User: The target is a response regulator from an unclassified Bradyrhizobium, possibly just one domain of it. Its sequence is: MNEAIAVLVVDDDTSIQSIVEETLSDGGFSPTVASTGEEAAILLNANSYRAIVIDVAFGRDRVRGWSVARRARAFNPALPVIYITGGNADEWAVEGVPNSILLTKPFVPTQLVTVVSQLLNAGPGPIAPETAR

The starting design is a 74-residue minibinder: SRVYVVTMPDGRRVRITLDELIRLAAEIKEPEYQPPLEEFLRAALKAKTEERARGWMEEGLEYVEQVRAALAAQ

Co-folded model of the target and the binder:
């Protein structure tokens, strides 16, 4: 049934939404975009996703991005979570949900696809953060 | 050529064309930075909508500035 893997993308920046959506689609995933945490919650309540990609800077308040991930894990405690941030790993180390991946902006298309694929194929333990280089 | 208005992490709005980004990227001689620069430029060139192209232009310029800052700190 699920030939394309459903991924929820949470980001209020239309340009970032567009490039993440394009990249995931080209990588064989089925992305759905939520522009707010409220929209994400509605989608999570109504649908099953194999992963969630969250830009932690959306909505001016970085606390909202971290909160979205925690709410997503309340719906599915094992949900793979990828954070996108322009910030640093220190905040992720404190605020990130367990077994999540941090992807720092700027990122290239292959980084995003690789990170999502690695997390869905789940190795042992937490996956180390990947940085754009 | 088309001018994109991109917003940088510090809030600056920058007007830039693909040709200008290519020129900025070419000024970075260190080979370890070239594969990501090439990927950003290719993504912007191949983008099928203006919004997608602008997204890649923004990511690419952000990367260029990040590299320049890192090199200046050496």

Where is the site?

Reply: It spans the target's helical stretch from Thr14 to Asp26 and the neighbouring segment from Lys105 to Thr110. The binder faces it with its second and third helices. All structures and binding outcomes here are computed, not measured.

User: What does the first trial, Glu39Met/Tyr63Phe, do to the binder?

Reply: The modelled interface deteriorates. Glu39, on helix 2, lies against target Val108, Pro109 and Thr110, hydrogen bonding to Thr110's side chain and backbone. Tyr63, on helix 3, rests on target Pro106. Both changes remove polar groups, but the variant cannot be placed reliably, so the cause is unclear.

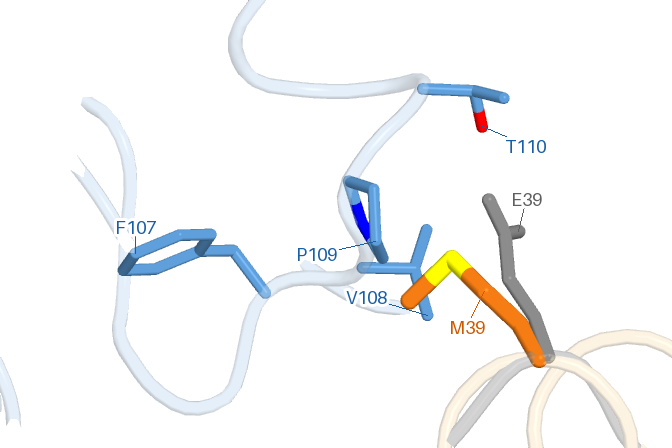
Glu39Met overlaid on the earlier pose near Phe107 to Thr110, with the old side chain gray, the new one orange and target residues blue. Dashes in these pictures mark polar contacts in a single prediction; the description keeps to bonds found in a majority of the models.

User: And Glu39Asp/Ala47Val?

Reply: This is inferior by the score, and its position is uncertain. Aspartate keeps the charge but may fall short of target Thr110, while valine enlarges a loop residue that grazes target Glu22. Either could matter.

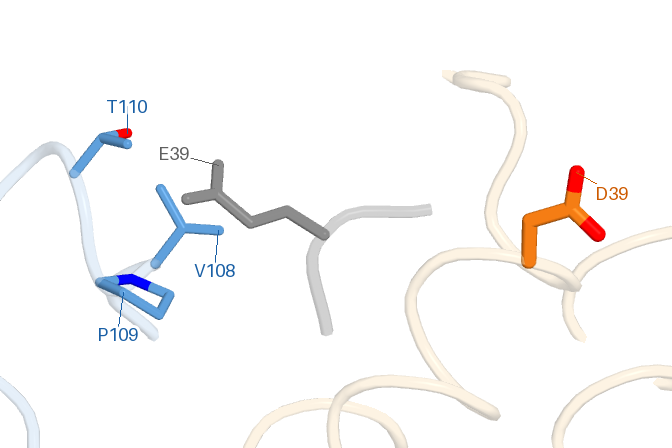
Glu39Asp overlaid on the earlier pose beside Val108, Pro109 and Thr110.

User: What about Ala47Met alone?

Reply: The interface deteriorates, with no dependable binding geometry. Alanine's faint contact explains little, though this loop position may have limited room.

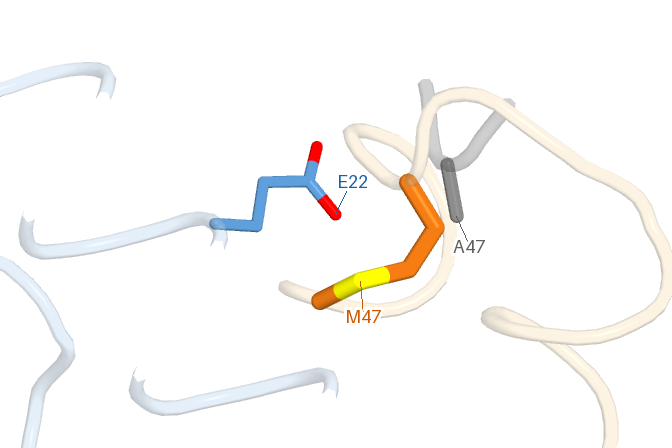
Ala47Met near target Glu22.

User: How does Glu59His fare?

Reply: It is far superior by the score and becomes the best design so far. Glu59, on helix 3, touches target Ile19 and Pro106 and hydrogen bonds to Phe107's backbone. Histidine gives up that bond but packs against all three, plus Ile16 and Lys105. A ring probably suits this largely nonpolar patch better than a carboxylate, which is costly to bury.

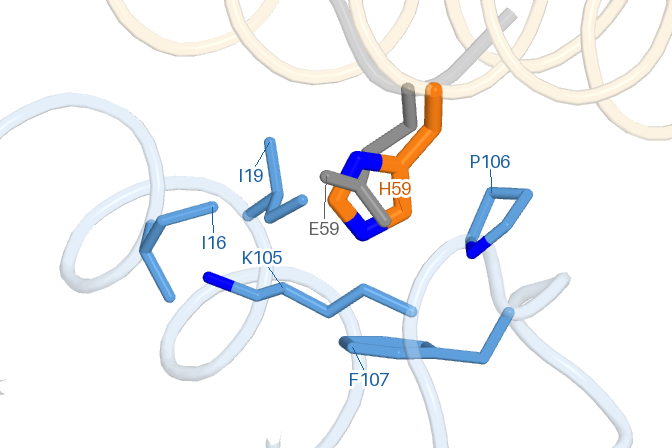
Glu59His among target Ile16, Ile19, Lys105, Pro106 and Phe107.

User: Then His59Trp?

Reply: The score is essentially unchanged, so histidine stays. Tryptophan meets the same target residues, and its extra bulk brings no evident gain.

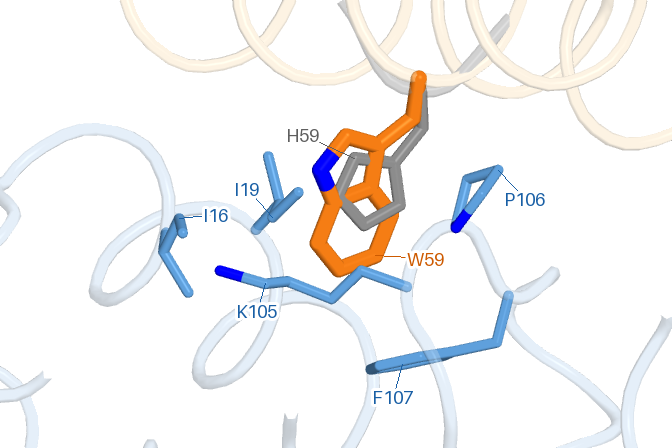
His59Trp among target Ile16, Ile19, Lys105, Pro106 and Phe107.

User: What happens with Arg54Trp?

Reply: The modelled interface deteriorates. Arg54, on helix 3, hydrogen bonds to target Ser15, whereas tryptophan finds no lasting contact. This polar edge seems to offer a large ring little to rest on.

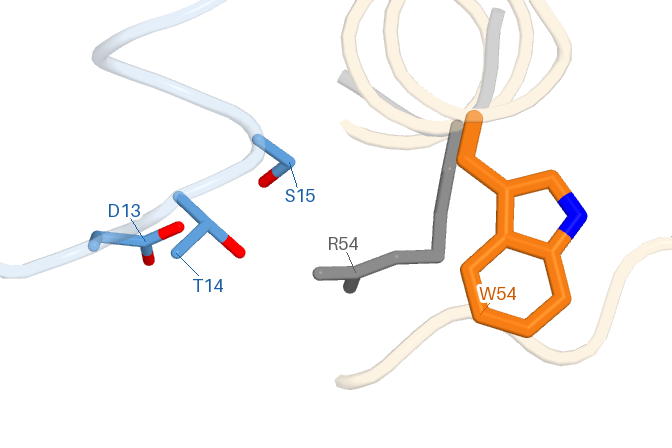
Arg54Trp near target Asp13, Thr14 and Ser15.

User: And Glu51Lys/Arg52Met?

Reply: That pair is far inferior by the score. On helix 3, Glu51's hydrogen bond to target Thr14 gives way to lysine's glancing contacts with Thr14, Ser15 and Ser18. Met52 still lies against target Ser18 and Glu22 but lacks arginine's salt bridge to Glu22. Their effects cannot be separated.

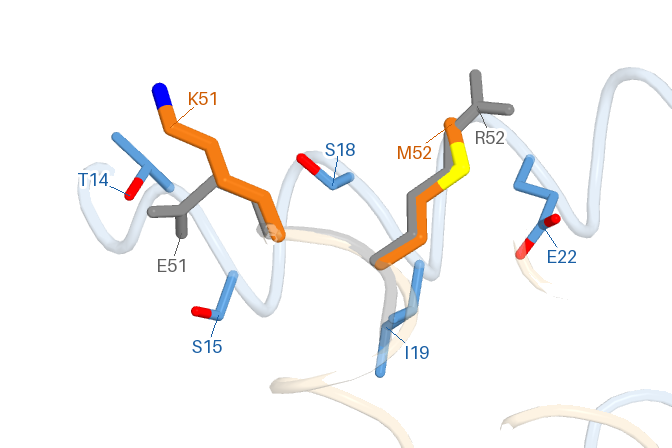
Arg52Met and Glu51Lys beside target Thr14, Ser15, Ser18, Ile19 and Glu22.

User: What about Glu39Arg/Arg52Glu?

Reply: The interface deteriorates sharply, and no reliable arrangement emerges. Arg39 cannot accept hydrogen bonds from target Thr110 as glutamate can, and Glu52 could repel target Glu22. Both are plausible causes.

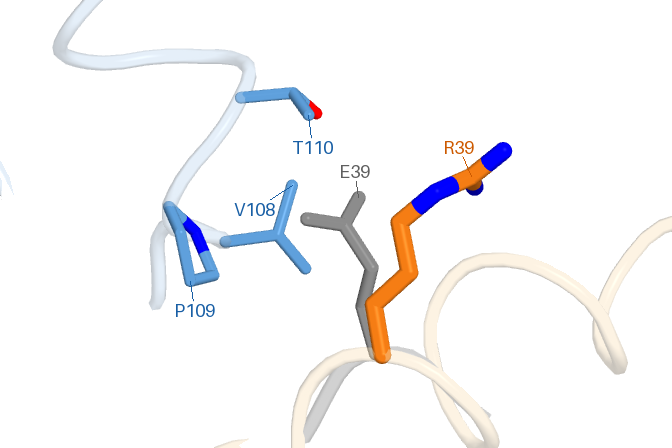
Glu39Arg overlaid on the earlier pose beside Val108, Pro109 and Thr110.

User: How does Tyr63Arg do?

Reply: By the score it is far inferior, and its placement is doubtful. Tyrosine's ring lies on target Pro106, and aromatic rings pair well with proline. A flexible, charged chain probably makes a poor substitute.

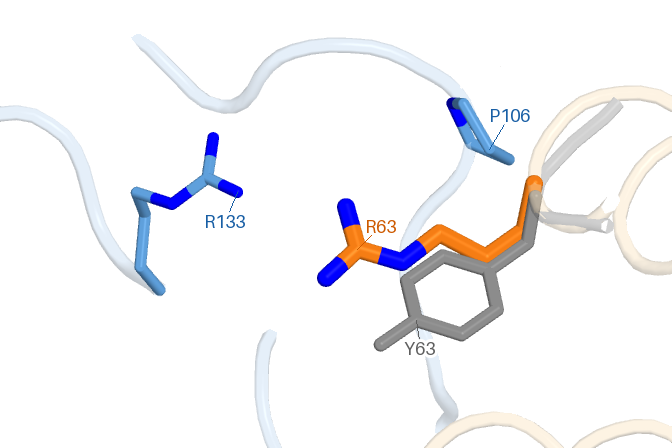
Tyr63Arg with target Pro106 and Arg133.

User: And Arg2Lys/His59Phe?

Reply: The modelled interface improves, making this the best design so far. Loop position 2 has no sustained target contact with either residue. Phe59 meets the same target residues as histidine, and its nonpolar ring may better match Ile16, Ile19 and Phe107. That is a plausible explanation, but neither change is tested alone.

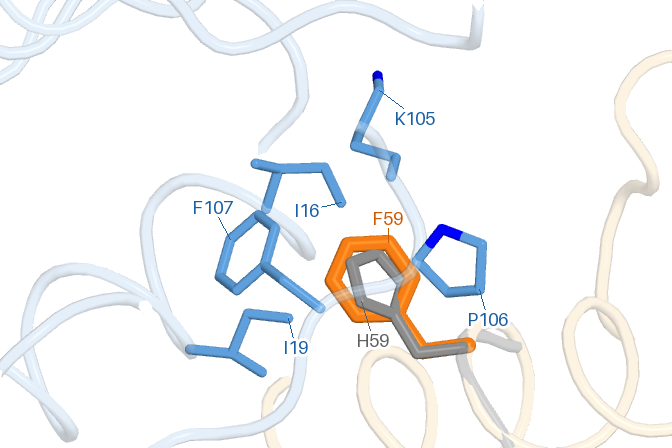
His59Phe among target Ile16, Ile19, Lys105, Pro106 and Phe107.

User: What does Glu39Trp/Lys48Arg do?

Reply: A large deterioration follows, with no trustworthy placement. Tryptophan puts bulk where glutamate bonds to target Thr110, while arginine replaces a loop lysine that just brushes target Glu22. Neither can be singled out.

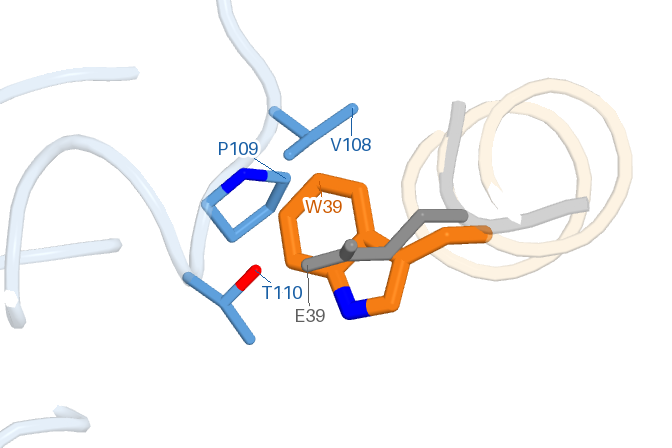
Glu39Trp overlaid on the earlier pose beside Val108, Pro109 and Thr110.

User: And Arg52Ser?

Reply: It is superior by the score and is carried forward. Serine trades the salt bridge with target Glu22 for a hydrogen bond, keeps contact with Ser18 and adds Ile19. Binder Lys48 now packs against Glu22, hydrogen bonds to it through its backbone and forms a salt bridge with target Asp26. Meanwhile, binder Glu51 loses its packing on target Thr14 and Ser15, and binder Trp56 loses its bond to Glu22. The smaller residue may let the loop settle closer, outweighing those losses.

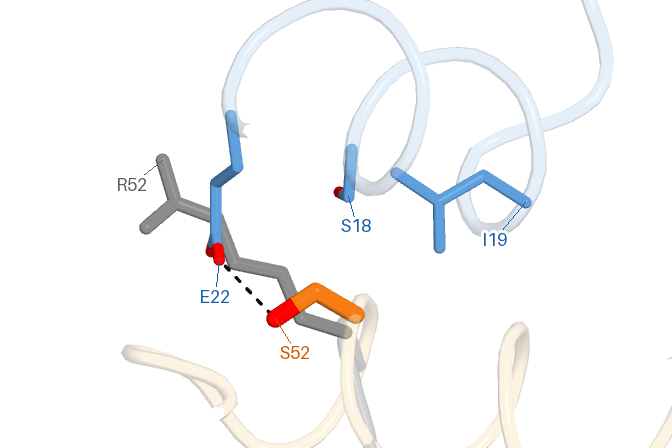
Arg52Ser beside target Ser18, Ile19 and Glu22.

User: What about Glu51Leu?

Reply: The score holds about level, so glutamate stays. Hydrogen bonds to target Thr14 and Ser15 give way to packing on Thr14. New contacts may compensate: binder Ala43 meets target Pro109, and binder Thr49 and the Ser52 backbone bond to target Ser18.

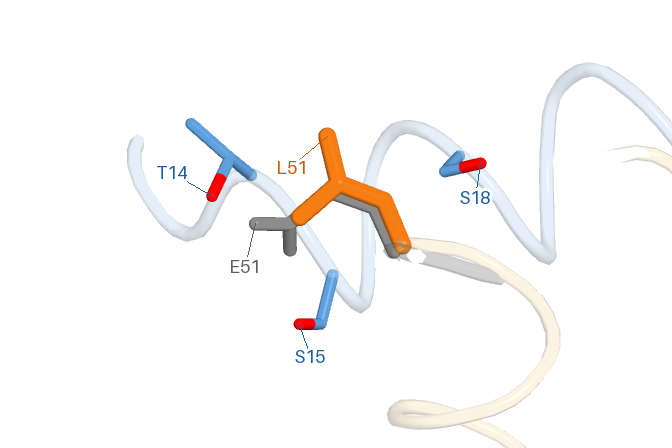
Glu51Leu beside target Thr14, Ser15 and Ser18.

User: And Glu62Met?

Reply: The modelled interface is much the same, and the change is not kept. This helix 3 position touches target Pro106 either way. Methionine also reaches Lys105, to no clear benefit.

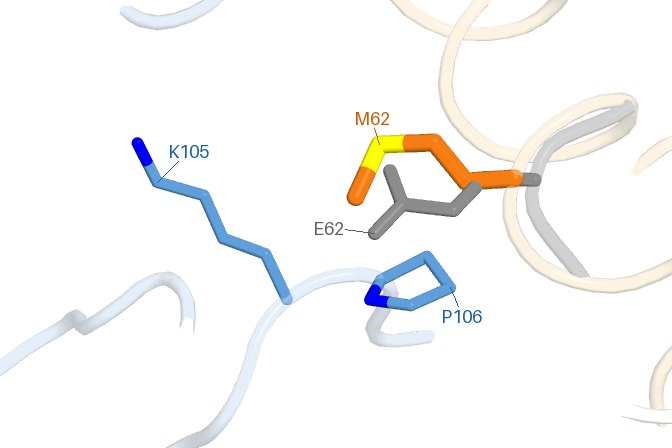
Glu62Met beside target Lys105 and Pro106.

User: How about Gln66Leu?

Reply: There is no real difference by the score, so glutamine remains. Further along helix 3, it skims target Lys105 and Pro106, while leucine packs on Pro106. The position may be too peripheral to matter much.

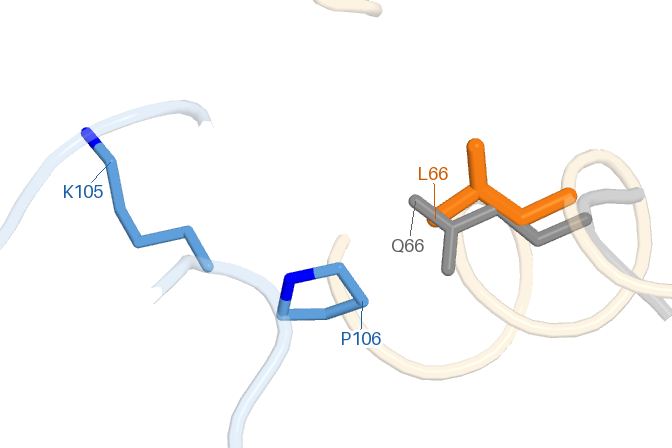
Gln66Leu beside target Lys105 and Pro106.

User: What comes of Glu39Leu/Gly55His?

Reply: The variant is far inferior by the score and cannot be positioned with confidence. Leucine's side chain cannot hydrogen bond to target Thr110. Gly55, on helix 3, lightly touches target Ser15 and Ile19, where histidine might be crowded. Either could be responsible.

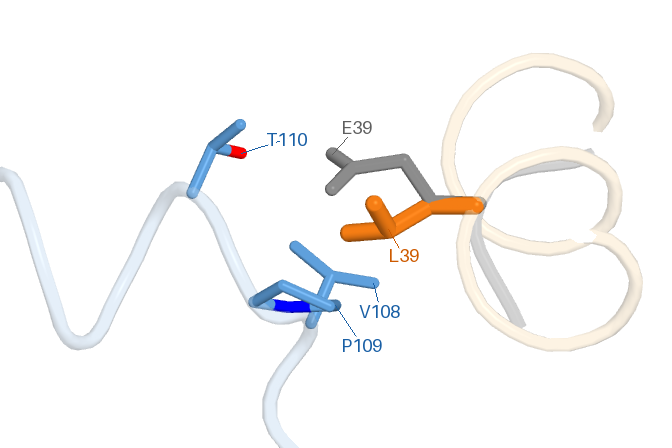
Glu39Leu overlaid on the earlier pose beside Val108, Pro109 and Thr110.

User: And Glu39Lys/Arg54His?

Reply: The modelled interface deteriorates. Lys39 keeps contact with target Val108 but loses Pro109 and the bonds to Thr110. His54 hydrogen bonds to target Ser15, which arginine only grazes in the best design so far. Binder Ala43 also reaches target Pro109, and binder Thr49 bonds to target Ser18 and Glu22. The losses at position 39 may outweigh these gains, though the pairing leaves that unproven.

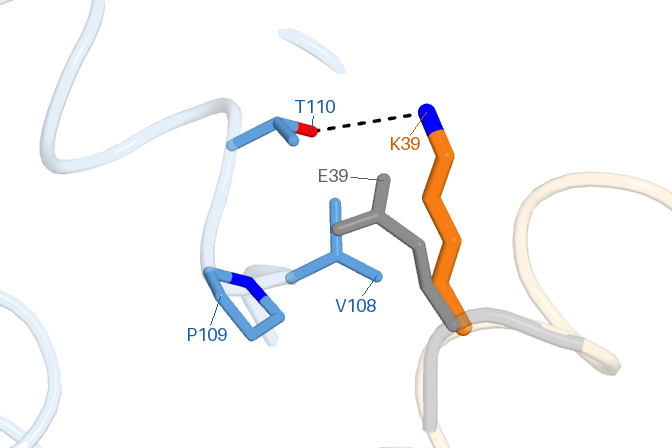
Glu39Lys beside target Val108, Pro109 and Thr110.

User: Which design is best overall?

Reply: The one carrying Arg2Lys/Arg52Ser/Glu59Phe. It is far superior to the start by the score, and its interface is predicted with confidence. Its sequence is: SKVYVVTMPDGRRVRITLDELIRLAAEIKEPEYQPPLEEFLRAALKAKTEESARGWMEFGLEYVEQVRAALAAQ

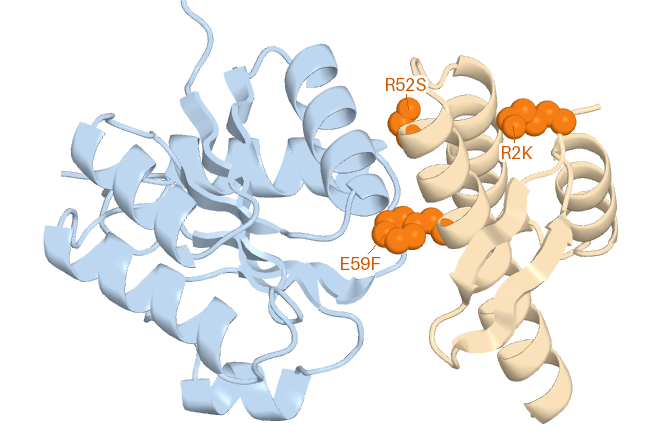
The final complex, with the target pale blue, the binder pale orange and side chains that differ from the start as orange spheres.

User: What does this target want from a binder?

Reply: The predictions favor a ring at binder position 59, against target Ile16, Ile19 and Lys105 to Phe107. Histidine does far better than glutamate, tryptophan adds nothing further, and phenylalanine appears in the best design. Around it, binder Tyr63 covers target Pro106, while binder Phe40 and Trp56, neither tested by a change, extend the aromatic packing across Pro106 to Pro109.

At the polar edges, they favor a small hydrogen-bonding serine at binder position 52, with Lys48 reaching target Glu22 and Asp26. Binder Glu39 looks worth keeping for its bonds to target Thr110: every variant replacing it is inferior, although each carries a second change.

Binder positions 51, 62 and 66 tolerate the nonpolar residues tried singly, without a predicted gain. The predictions argue against added bulk at 47, tryptophan at 54 and, most strongly, arginine in place of the ring at 63.